The target is UPF0235 protein ENP62_00540, from a candidate bacterial phylum. The sequence used here may be a single domain of it.

Target sequence: MVRVRVRVKPGSAKNQVVRNPDGSLTVAVREPPVEGRANRAAAEMLATFFRVPKSAVRLVAGARSRQKVYDIGV

The binder is a nanobody, a single antibody domain that usually grips its target with three loops, CDR1, CDR2 and CDR3. Numbering runs straight along each chain as shown, not by an antibody scheme.

Starting design: QVQLAESGGGLVQPGGSLRLSCSASGGTFSNLSMGWYRQAPGKQRELVASIINVGGDITNYADSVKGRFTISRDNVEKRVYLEMNNLKPEDTAVYYCNALENITEYWGQGTQVTVSS

Modelled complex:
């Protein structure tokens, strides 16, 4: 289990996972910040990035914030 | 473009050890997420081990290999390794090196590991 800090950036030109110098991630998604689309897209990108099933990606803090905390079941 | 080449496969007796190596060229190696997958005949490919740099190296292992296999990387030589100890017949498979550059996936050609008396 690994806990990561993530900033979700919706409505971006491309899907991207960026490593920040402080050890957090910025997850840029093309999806807009409506009806949970950006959050679902970010979770899928984290699953790919960490090589885990989507079910192993659990939001644990920051549900209504751009600054989120996830647990990754590695 | 990232190119991957595996080596170190072979035939070994149960209880034996092998060390797989994967060289990577292209991209920025320290930004690559590296992994080992395996596929036995008639089975789906499965993740064996991964190593990801997010503020330090994070490793993950399939339950079936925990305590027996160790993944590591050498950023200077641009290699990733899989140290396989206490090998069992069920470890027999083609082992593939995999790299993620961001979310783009690259595969090696595979190396055969056979564990048999």
């Amino acid at each position: 289990m690994v806990r990561v800090r993530v900033r979700v950036k919706p409505g971006s030109a491309k899907n991207q996972v960026v490593r920040n110098p402080d050890g957090s991630l910025t997850v840029a998604v093309r999806e807009p910040p409506v009806e949970g689309r950006a959050n679902r897209a970010a979770a899928e990108m984290l699953a790919t990035f960490f090589r885990v099933p989507k079910s192993a990606v659990r939001l644990v803090a920051g549900a209504r914030s751009r600054q989120k905390v996830y647990d990754i079941g590695v | 473009q990232v190119q991957l080449a595996e080596s170190g496969g072979g035939l070994v007796q149960p209880g034996g050890s092998l060390r797989l190596s994967c060289s990577a060229s292209g991209g920025t190696f320290s930004n690559l997420s590296m992994g080992w997958y395996r596929q036995a005949p008639g089975k789906q490919r499965e993740l064996v081990a991964s190593i990801i740099n997010v503020g330090g190296d994070i490793t993950n292992y399939a339950d079936s290999v925990k305590g027996r296999f160790t993944i590591s990387r050498d950023n200077v030589e641009k290699r990733v390794y899989l140290e396989m100890n206490n090998l069992k017949p069920e470890d027999t498979a083609v082992y593939y090196c995999n790299a993620l550059e961001n979310i783009t996936e690259y595969w090696g050609q595979g190396t055969q590991v056979t564990v048999s008396s």

Every structure here is modeled, and every verdict on binding is a prediction drawn from how the modeled interface is judged; nothing has been measured, and whether any of these designs really binds is unknown.

The starting design sits on a patch with a greasy center and a charged rim. The center is the target's Phe49 and Phe50, with Leu25, Met45 and Thr48 nearby; the rim includes the target's Arg19, Arg51 and Lys14. From CDR2, the binder's Ile52 and Val54 pack on both phenylalanines. From CDR3, its Leu100 covers Phe49 and Arg51, its Ile103 rests on Met45 and Thr48, and its Asn98 hydrogen-bonds to Arg51. In CDR1, Ser33 also hydrogen-bonds to Arg51, while the backbone of Asn31 reaches Arg19. This design is the first incumbent.

## Mutant 1: Ile52Val/Val54Tyr/Ile103Met

Against the target, Ile52Val/Val54Tyr/Ile103Met makes for a better predicted binder than the incumbent, so all three mutations carry forward. In CDR2, Val52 keeps the packing on the target's Phe49 and Phe50 that Ile52 had. Tyr54 leaves those rings for Val4 and Leu25, and its side chain hydrogen-bonds to the backbone of Arg5. In CDR3, Met103 holds Met45 and Thr48 and adds Val17. A plausible inference is that the longer side chains at 54 and 103 reach more of the target, but the three arrive together and none can be credited alone.

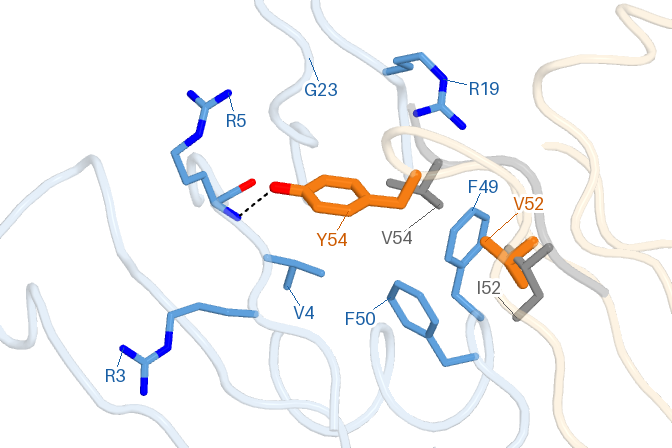
Close-up of Val54Tyr and Ile52Val, with the old side chains in gray, the new ones in orange and target residues including Arg5, Phe49 and Phe50 in blue. Each close-up shows one of several predicted models, with close polar atoms joined by dashes; the discussion ignores those that don't recur across predictions.

## Mutant 2: Asn53Asp

The Asn53Asp variant is likely to bind the target far less avidly than the incumbent, which stays in place. Residue 53 is in CDR2, beside the target's Arg19. Asn53 offers Arg19 a backbone hydrogen bond; Asp53 only packs against it. Next door, Tyr54 loses both its packing on Val4 and its hydrogen bond to the backbone of Arg5. An acid beside an arginine looks sensible on charge alone, so the likely trouble, by inference, is the disturbance to Tyr54.

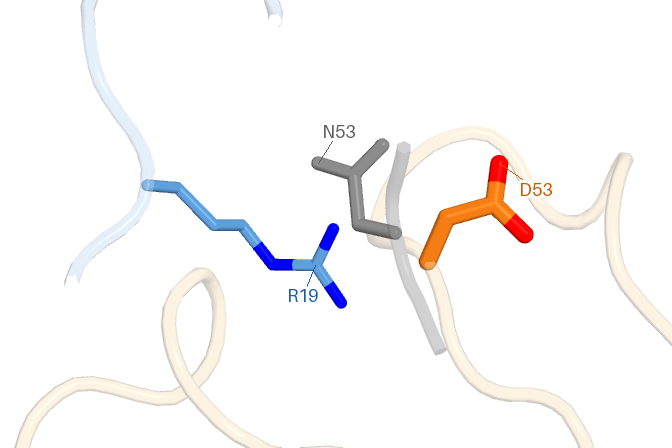
Close-up of Asn53Asp beside the target's Arg19.

## Mutant 3: Ser50Arg/Asn53Arg/Tyr54Lys

Provided Ser50Arg/Asn53Arg/Tyr54Lys is present, the binder's hold on the target is predicted to loosen greatly relative to the incumbent, which remains. All three positions are in CDR2. Before the change, Ser50 packs on the target's Arg51, Asn53 bonds to Arg19 through its backbone, and Tyr54 touches Val4 and Leu25. The model settles on no dependable placement for the mutant, so its new contacts can't be read. One inference is charge repulsion: three positive side chains enter a region that already holds the target's Arg19 and Arg51. The mutations aren't separated, so the blame is shared.

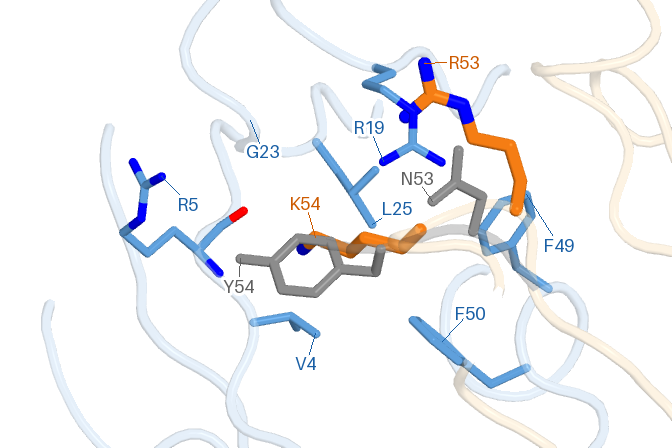
Close-up of Tyr54Lys and Asn53Arg laid onto the earlier design's pose, near the target's Arg5, Arg19 and Phe50.

## Mutant 4: Ser33Gly

The Ser33Gly substitution is predicted to be neutral with respect to affinity for the target; the incumbent stays. Ser33, in CDR1, is busy: its side chain hydrogen-bonds to Arg51 and to the backbone of Phe49 and packs on Phe49, while its own backbone also bonds to Arg51. Gly33 has no side chain and keeps only the backbone bond. Meanwhile Tyr54 shifts, gaining Val2, Phe50 and the backbone of Gly23 while giving up the backbone of Arg5. Those gains may offset the loss, though that is an inference.

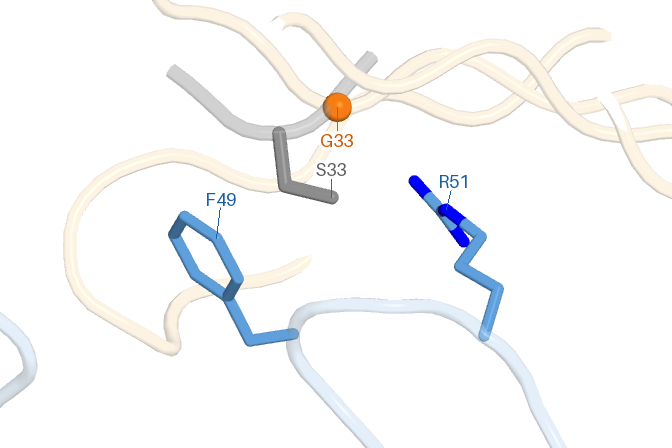
Close-up of Ser33Gly near the target's Phe49 and Arg51.

## Mutant 5: Asn31Gly/Gly35Asp/Asn102Arg

Mutant: Asn31Gly/Gly35Asp/Asn102Arg; predicted classification: strongly affinity-reducing against the incumbent, which is kept. None of the original residues does much here. Asn31 in CDR1 grazes the target's Arg19 and Phe49, Gly35 brushes Arg51, and Asn102 in CDR3 skims Asn15 and Gln16. The mutant gets no reliable pose, so the contacts don't explain the drop, and nothing separates the three mutations. The lesson is modest: a position with few contacts is not automatically free to change.

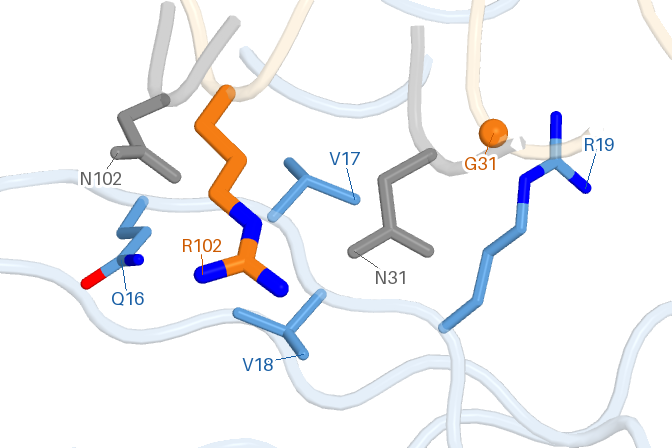
Close-up of Asn102Arg and Asn31Gly, near the target's Gln16, Val17, Val18 and Arg19.

## Mutant 6: Leu100Gly

Against the target, Leu100Gly makes for a worse predicted binder than the incumbent, which holds its place. In CDR3, Leu100 packs on the target's Thr48 and Arg51. Gly100 has no side chain to do this and only grazes Arg51. The change spreads: Ser33 loses its packing on Phe49 and its side-chain hydrogen bond to Arg51, and Tyr37 in the framework loses its bond to Arg51. Tyr54 gains contacts, including Phe50, but these don't appear to compensate. The simplest inference is that this spot needs greasy bulk.

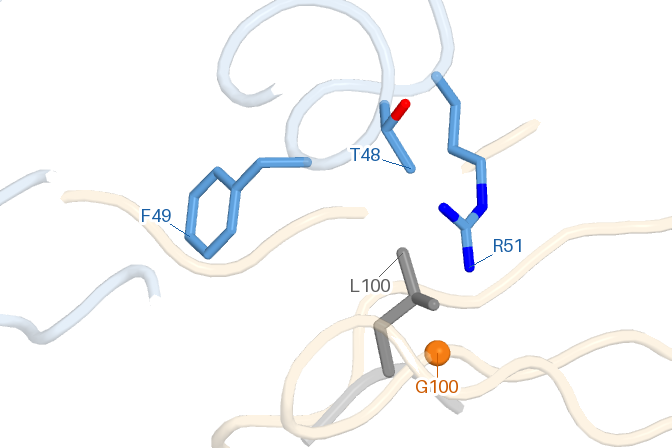
Close-up of Leu100Gly near the target's Thr48, Phe49 and Arg51.

## Mutant 7: Gly55Ser

The Gly55Ser variant is likely to bind the target far less avidly than the incumbent, so it is set aside. Gly55 lies in CDR2 next to Tyr54 and hardly meets the target, with only a slight touch on Arg19. Serine is small and polar, yet the model finds no trustworthy pose for the mutant. The lost contact is too minor to account for so large a fall. Perhaps the loop depends on glycine's flexibility here, but that is only an inference.

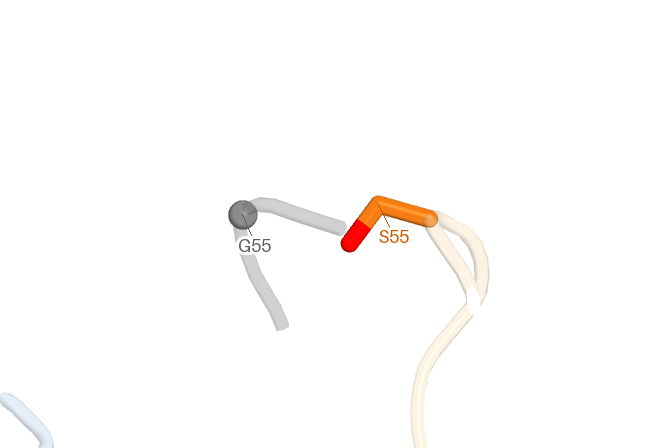
Close-up of Gly55Ser laid onto the earlier design's pose, with no target residue close enough to be drawn.

## Mutant 8: Leu32Pro/Tyr54Leu/Asn102Asp

Provided Leu32Pro/Tyr54Leu/Asn102Asp is present, the binder's hold on the target is predicted to tighten relative to the incumbent, and all three mutations carry forward. In CDR1, Leu32 has no steady contact, whereas Pro32 packs on the target's Arg19 and Phe49. In CDR2, Leu54 gives up Tyr54's polar bond and packs on Arg19, Leu25 and Phe50. In CDR3, Asp102 forms a salt bridge with Lys14 and hydrogen-bonds to Gln16, where Asn102 only skimmed the surface. Opposite charges make the Lys14 pairing easy to understand, but the gain belongs to the set.

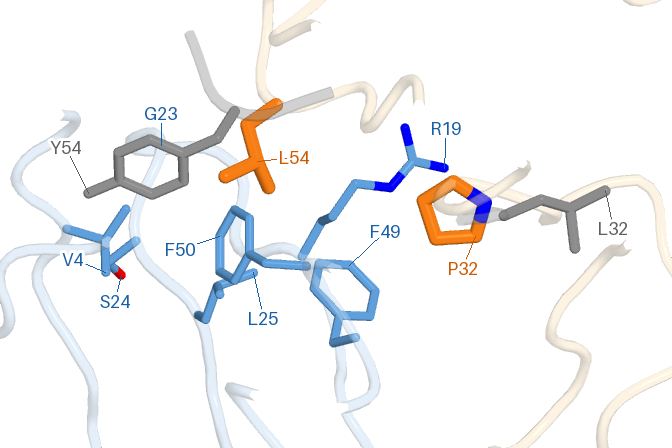
Close-up of Tyr54Leu and Leu32Pro, near the target's Arg19, Leu25, Phe49 and Phe50.

## Mutant 9: Ser30Arg/Ser50Asn/Leu100Ile

The Ser30Arg/Ser50Asn/Leu100Ile substitution is predicted to reduce affinity for the target greatly, and the incumbent stays. Ser30 in CDR1 has no steady contact to lose. Ser50 packs on the target's Arg51, and Leu100 packs on Thr48, Phe49 and Arg51. With no dependable pose for the mutant, the replacements' contacts are unknown. One possible factor is that Arg30 brings positive charge toward a side of the patch that holds the target's Arg19. The other two mutations could matter as much.

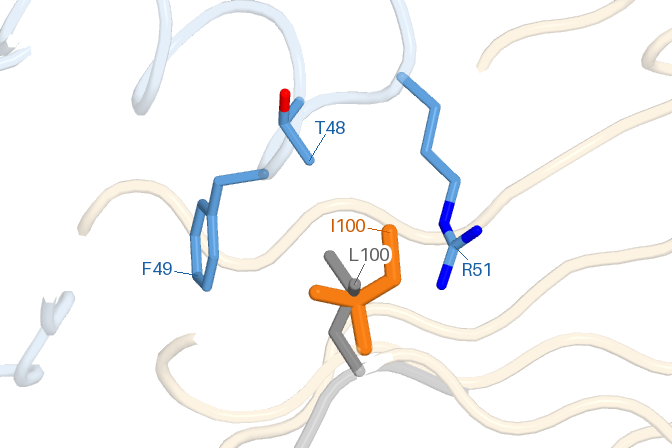
Close-up of Leu100Ile laid onto the earlier design's pose, near the target's Thr48, Phe49 and Arg51.

## Mutant 10: Ser30Gly/Met34Gly/Ser50Asp

Mutant: Ser30Gly/Met34Gly/Ser50Asp; predicted classification: strongly affinity-reducing, so the incumbent is unchanged. Met34, in CDR1, touches the target through a backbone hydrogen bond to Arg51, and Ser50 packs on that same arginine; Ser30 makes no steady contact. On charge alone, Asp50 might be expected to suit Arg51. The model gives no reliable pose in which to check this, and two glycines arrive at the same time. The contacts leave the result unexplained.

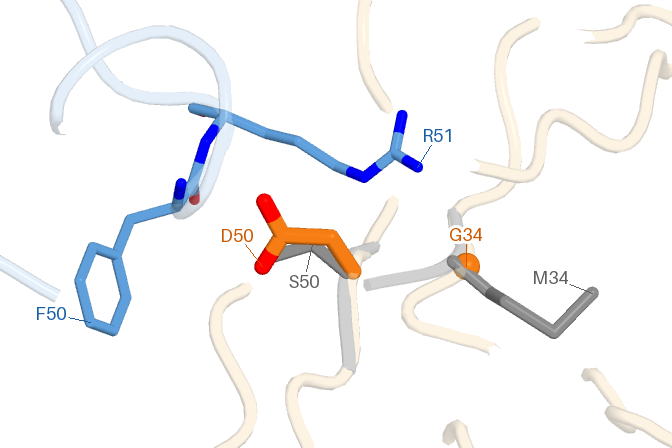
Close-up of Ser50Asp and Met34Gly laid onto the earlier design's pose, near the target's Phe50 and Arg51.

## Mutant 11: Met34Leu

Against the target, Met34Leu makes for a binder predicted to be essentially unchanged, and the incumbent is retained. This mutation tests position 34 alone. Met34's backbone hydrogen bond to the target's Arg51 disappears, leaving Leu34 with a glancing touch. In CDR3, however, the backbone of Asn98 picks up a hydrogen bond to the same arginine. One contact may stand in for the other, by inference, and one greasy side chain has replaced another of similar size.

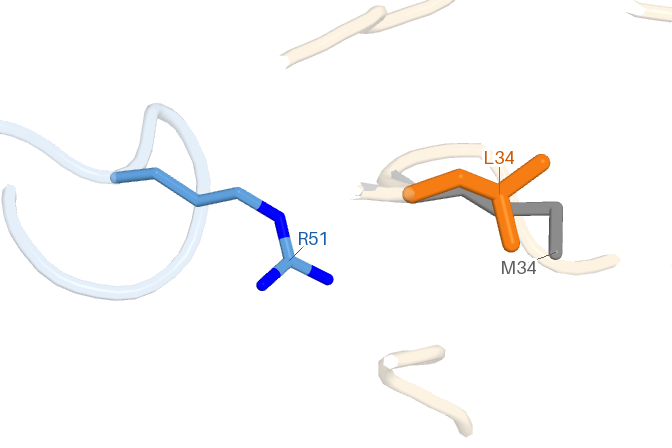
Close-up of Met34Leu near the target's Arg51.

## Mutant 12: Asn53Asp, on the newer incumbent

The Asn53Asp variant is likely to bind the target about as well as the incumbent, which is kept. This mutation has been seen before, but its surroundings have changed: residue 54 is now leucine, with Pro32 and Asp102 also in place. Here Asn53's side chain hydrogen-bonds to the target's Arg19. Asp53 replaces that with a salt bridge and a backbone hydrogen bond. The charges suit each other, yet no net gain is predicted. By inference, the neighbors decide how well the acid is tolerated, since Leu54 has no polar bond to lose.

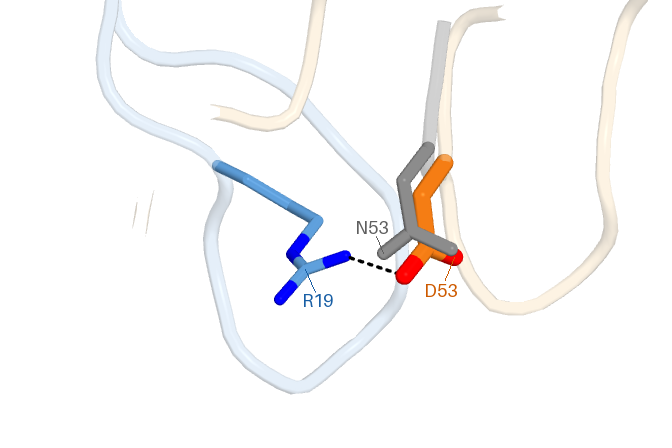
Close-up of Asn53Asp beside the target's Arg19.

## Mutant 13: Ser33Thr/Gly35Val/Leu100Phe

Provided Ser33Thr/Gly35Val/Leu100Phe is present, the binder's hold on the target is predicted to loosen greatly, and the incumbent stands. Ser33 bonds to Arg51 and the backbone of Phe49, Gly35 grazes Arg51, and Leu100 packs on Thr48, Phe49 and Arg51. Every replacement is larger than what it replaces. Crowding is therefore a fair inference, but the mutant has no trustworthy pose to confirm it, and no single mutation can be held responsible.

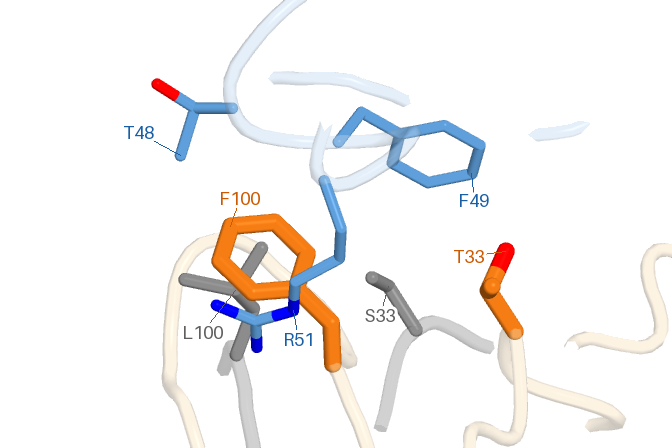
Close-up of Leu100Phe and Ser33Thr, near the target's Thr48, Phe49 and Arg51.

## Mutant 14: Met103Phe

The Met103Phe substitution is predicted to reduce affinity for the target greatly, so Met103 stays in the incumbent. In CDR3, Met103 packs on the target's Val17, Met45 and Thr48. Phe103 keeps all three and adds Gln16, so at its own position it seems to gain. Elsewhere, Leu100 lets go of Phe49. That one loss looks small beside so large a fall, and the contacts don't fully explain it. Perhaps the rigid ring fits less well than flexible methionine.

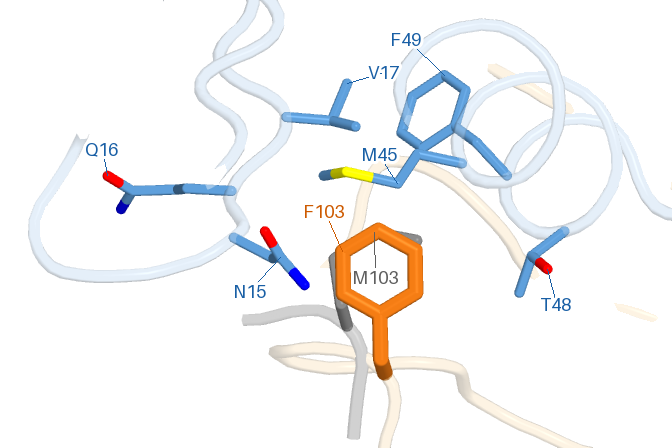
Close-up of Met103Phe, near the target's Gln16, Val17, Met45 and Thr48.

## Mutant 15: Leu54Phe

Mutant: Leu54Phe; predicted classification: strongly affinity-reducing, and the incumbent is kept. In CDR2, Leu54 packs on the target's Arg19, Leu25 and Phe50. Phe54 touches all of these plus Val2, Val4 and Gly23. The cost appears elsewhere: Leu47 leaves Arg51, Asn53 loses its hydrogen bond to Arg19, and Leu100 leaves Phe49. By inference, the bulkier ring gains local contact while unsettling its surroundings. Counting contacts at the mutated residue alone would mislead here.

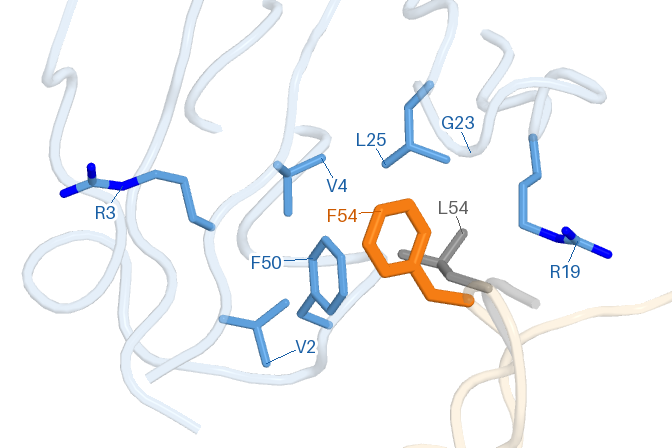
Close-up of Leu54Phe, near the target's Val2, Val4, Arg19, Leu25 and Phe50.

## Mutant 16: Gly35Asn/Ser50Phe/Thr59Ile

Against the target, Gly35Asn/Ser50Phe/Thr59Ile makes for a far worse predicted binder than the incumbent, which remains. Gly35 brushes the target's Arg51, Ser50 packs on it, and Thr59, in CDR2, skims Val74. The mutant has no dependable pose. All three side chains grow, so crowding is again a reasonable inference, with the share of each mutation unknown.

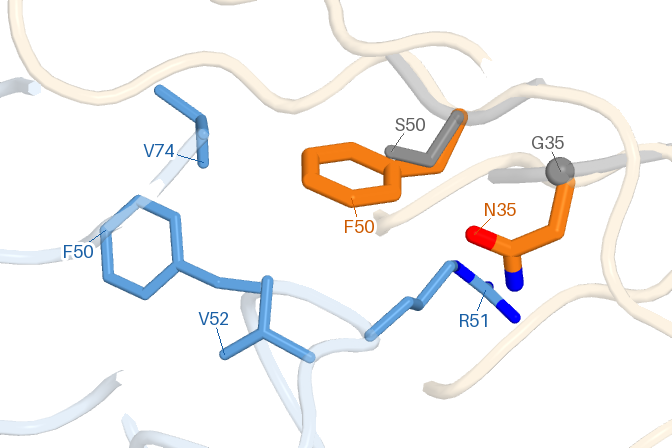
Close-up of Ser50Phe and Gly35Asn laid onto the earlier design's pose, near the target's Phe50, Arg51, Val52 and Val74.

## Mutant 17: Asn98Asp

The Asn98Asp variant is likely to bind the target about as well as the incumbent, which keeps its asparagine. In CDR3, Asn98 hydrogen-bonds to the target's Arg51; Asp98 makes a salt bridge with it instead. Tyr37 now packs on Arg51 rather than hydrogen-bonding to it. The new charge pairing is sound chemistry, but by inference it only replaces polar contacts that were already serving Arg51.

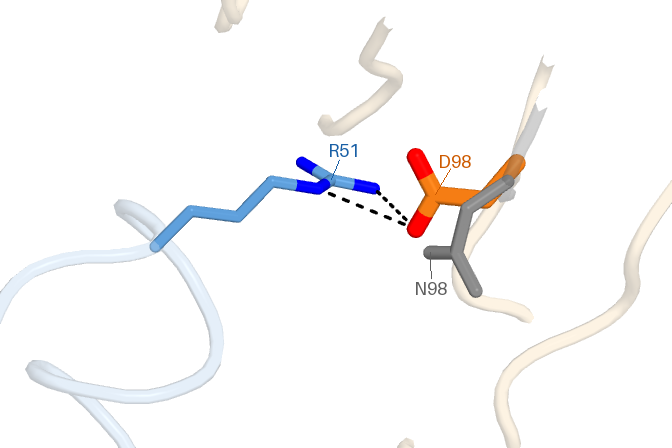
Close-up of Asn98Asp beside the target's Arg51.

## Mutant 18: Ser30Asp

Provided Ser30Asp is present, the binder's hold on the target is predicted to tighten, and the mutation joins the incumbent. Ser30, in CDR1, makes no steady contact. Asp30 forms a salt bridge with the target's Arg19. Because this mutation is tested alone, the predicted gain is its own, and opposite charges offer a natural explanation. Leu100 loses its packing on Phe49 here too, so that loss by itself need not spoil a design.

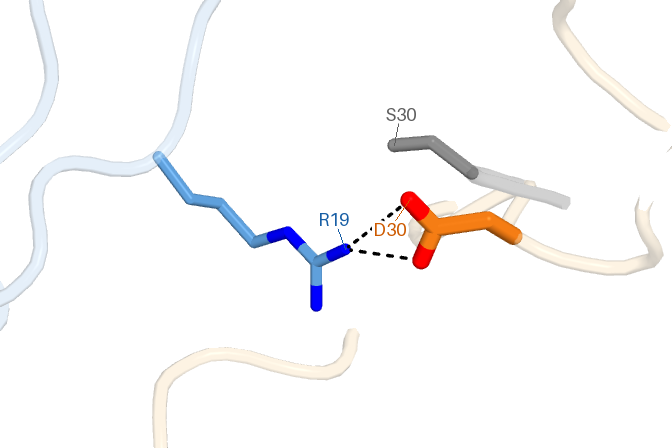
Close-up of Ser30Asp beside the target's Arg19.

## Mutant 19: Ser33Asp/Leu54Gln/Asp102Lys

The Ser33Asp/Leu54Gln/Asp102Lys substitution is predicted to reduce affinity for the target greatly, and the incumbent stays. Ser33 bonds to Arg51 and the backbone of Phe49, Leu54 packs on Arg19, Leu25 and Phe50, and Asp102 pairs with Lys14. Lys102 would set like charge against Lys14, a likely handicap by inference. No reliable pose emerges, and the three effects can't be separated.

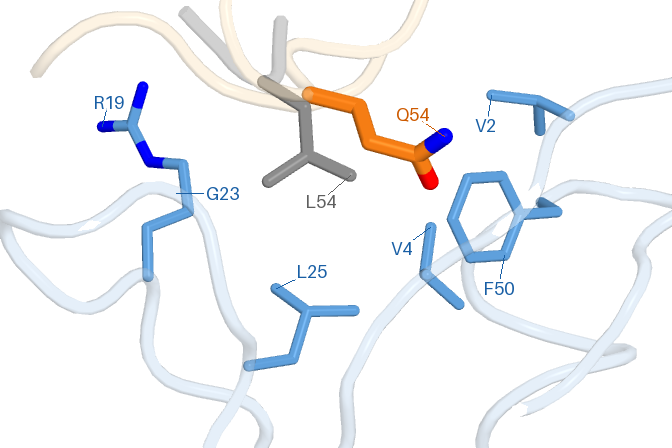
Close-up of Leu54Gln laid onto the earlier design's pose, near the target's Arg19, Leu25 and Phe50.

## The best design and what the target wants

The overall best is the mutant 18 design, predicted to be far better than the starting point. It carries Ser30Asp/Leu32Pro/Ile52Val/Val54Leu/Asn102Asp/Ile103Met.

Final design: QVQLAESGGGLVQPGGSLRLSCSASGGTFDNPSMGWYRQAPGKQRELVASIVNLGGDITNYADSVKGRFTISRDNVEKRVYLEMNNLKPEDTAVYYCNALEDMTEYWGQGTQVTVSS

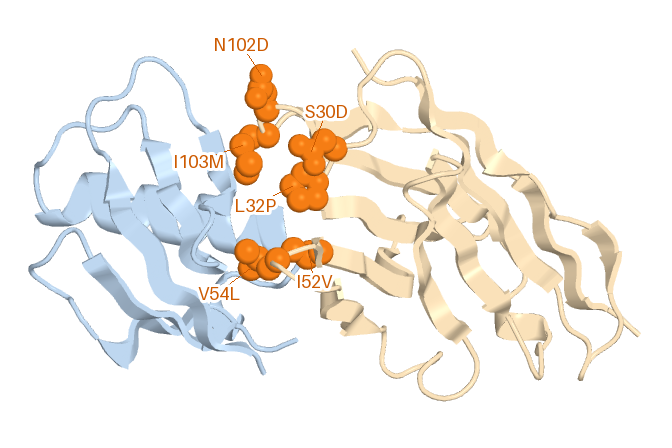
The whole final complex, with the target in pale blue, the binder in pale orange and the side chains that differ from the start as orange spheres.

The predictions favor a binder with a greasy middle and a polar, partly acidic edge. For the middle, they favor medium-sized, flexible side chains: valine at 52, leucine at 54 and methionine at 103, facing the target's Phe49, Phe50, Leu25, Met45 and Val17. Phenylalanine, tested alone at 54 and at 103, is strongly disfavored despite touching more of the target. Leucine at 100 is preferred to glycine; isoleucine and phenylalanine there fail only in company, so they remain unresolved.

For the edge, acids suit the target's basic residues when they add a contact that was missing. Asp30 facing Arg19 is the clearest case, and Asp102 facing Lys14 belongs to a set that improves. Where a polar contact already exists, an acid brings no predicted gain: Asp98 is neutral, and Asp53 is neutral or harmful depending on its neighbors. Added positive charge at 30, 50, 53, 54 or 102 appears only in combinations that fail, so it is best avoided, without certainty about any one position.

Some positions call for caution. Gly55 should stay, since even serine there is predicted to be far worse. Changes at Gly35 and Ser50 always accompany failure but are never tested alone. Ser33 tolerates glycine, and Met34 tolerates leucine. Above all, a mutation should be judged by what it does to the whole interface, and tested again when its neighbors change.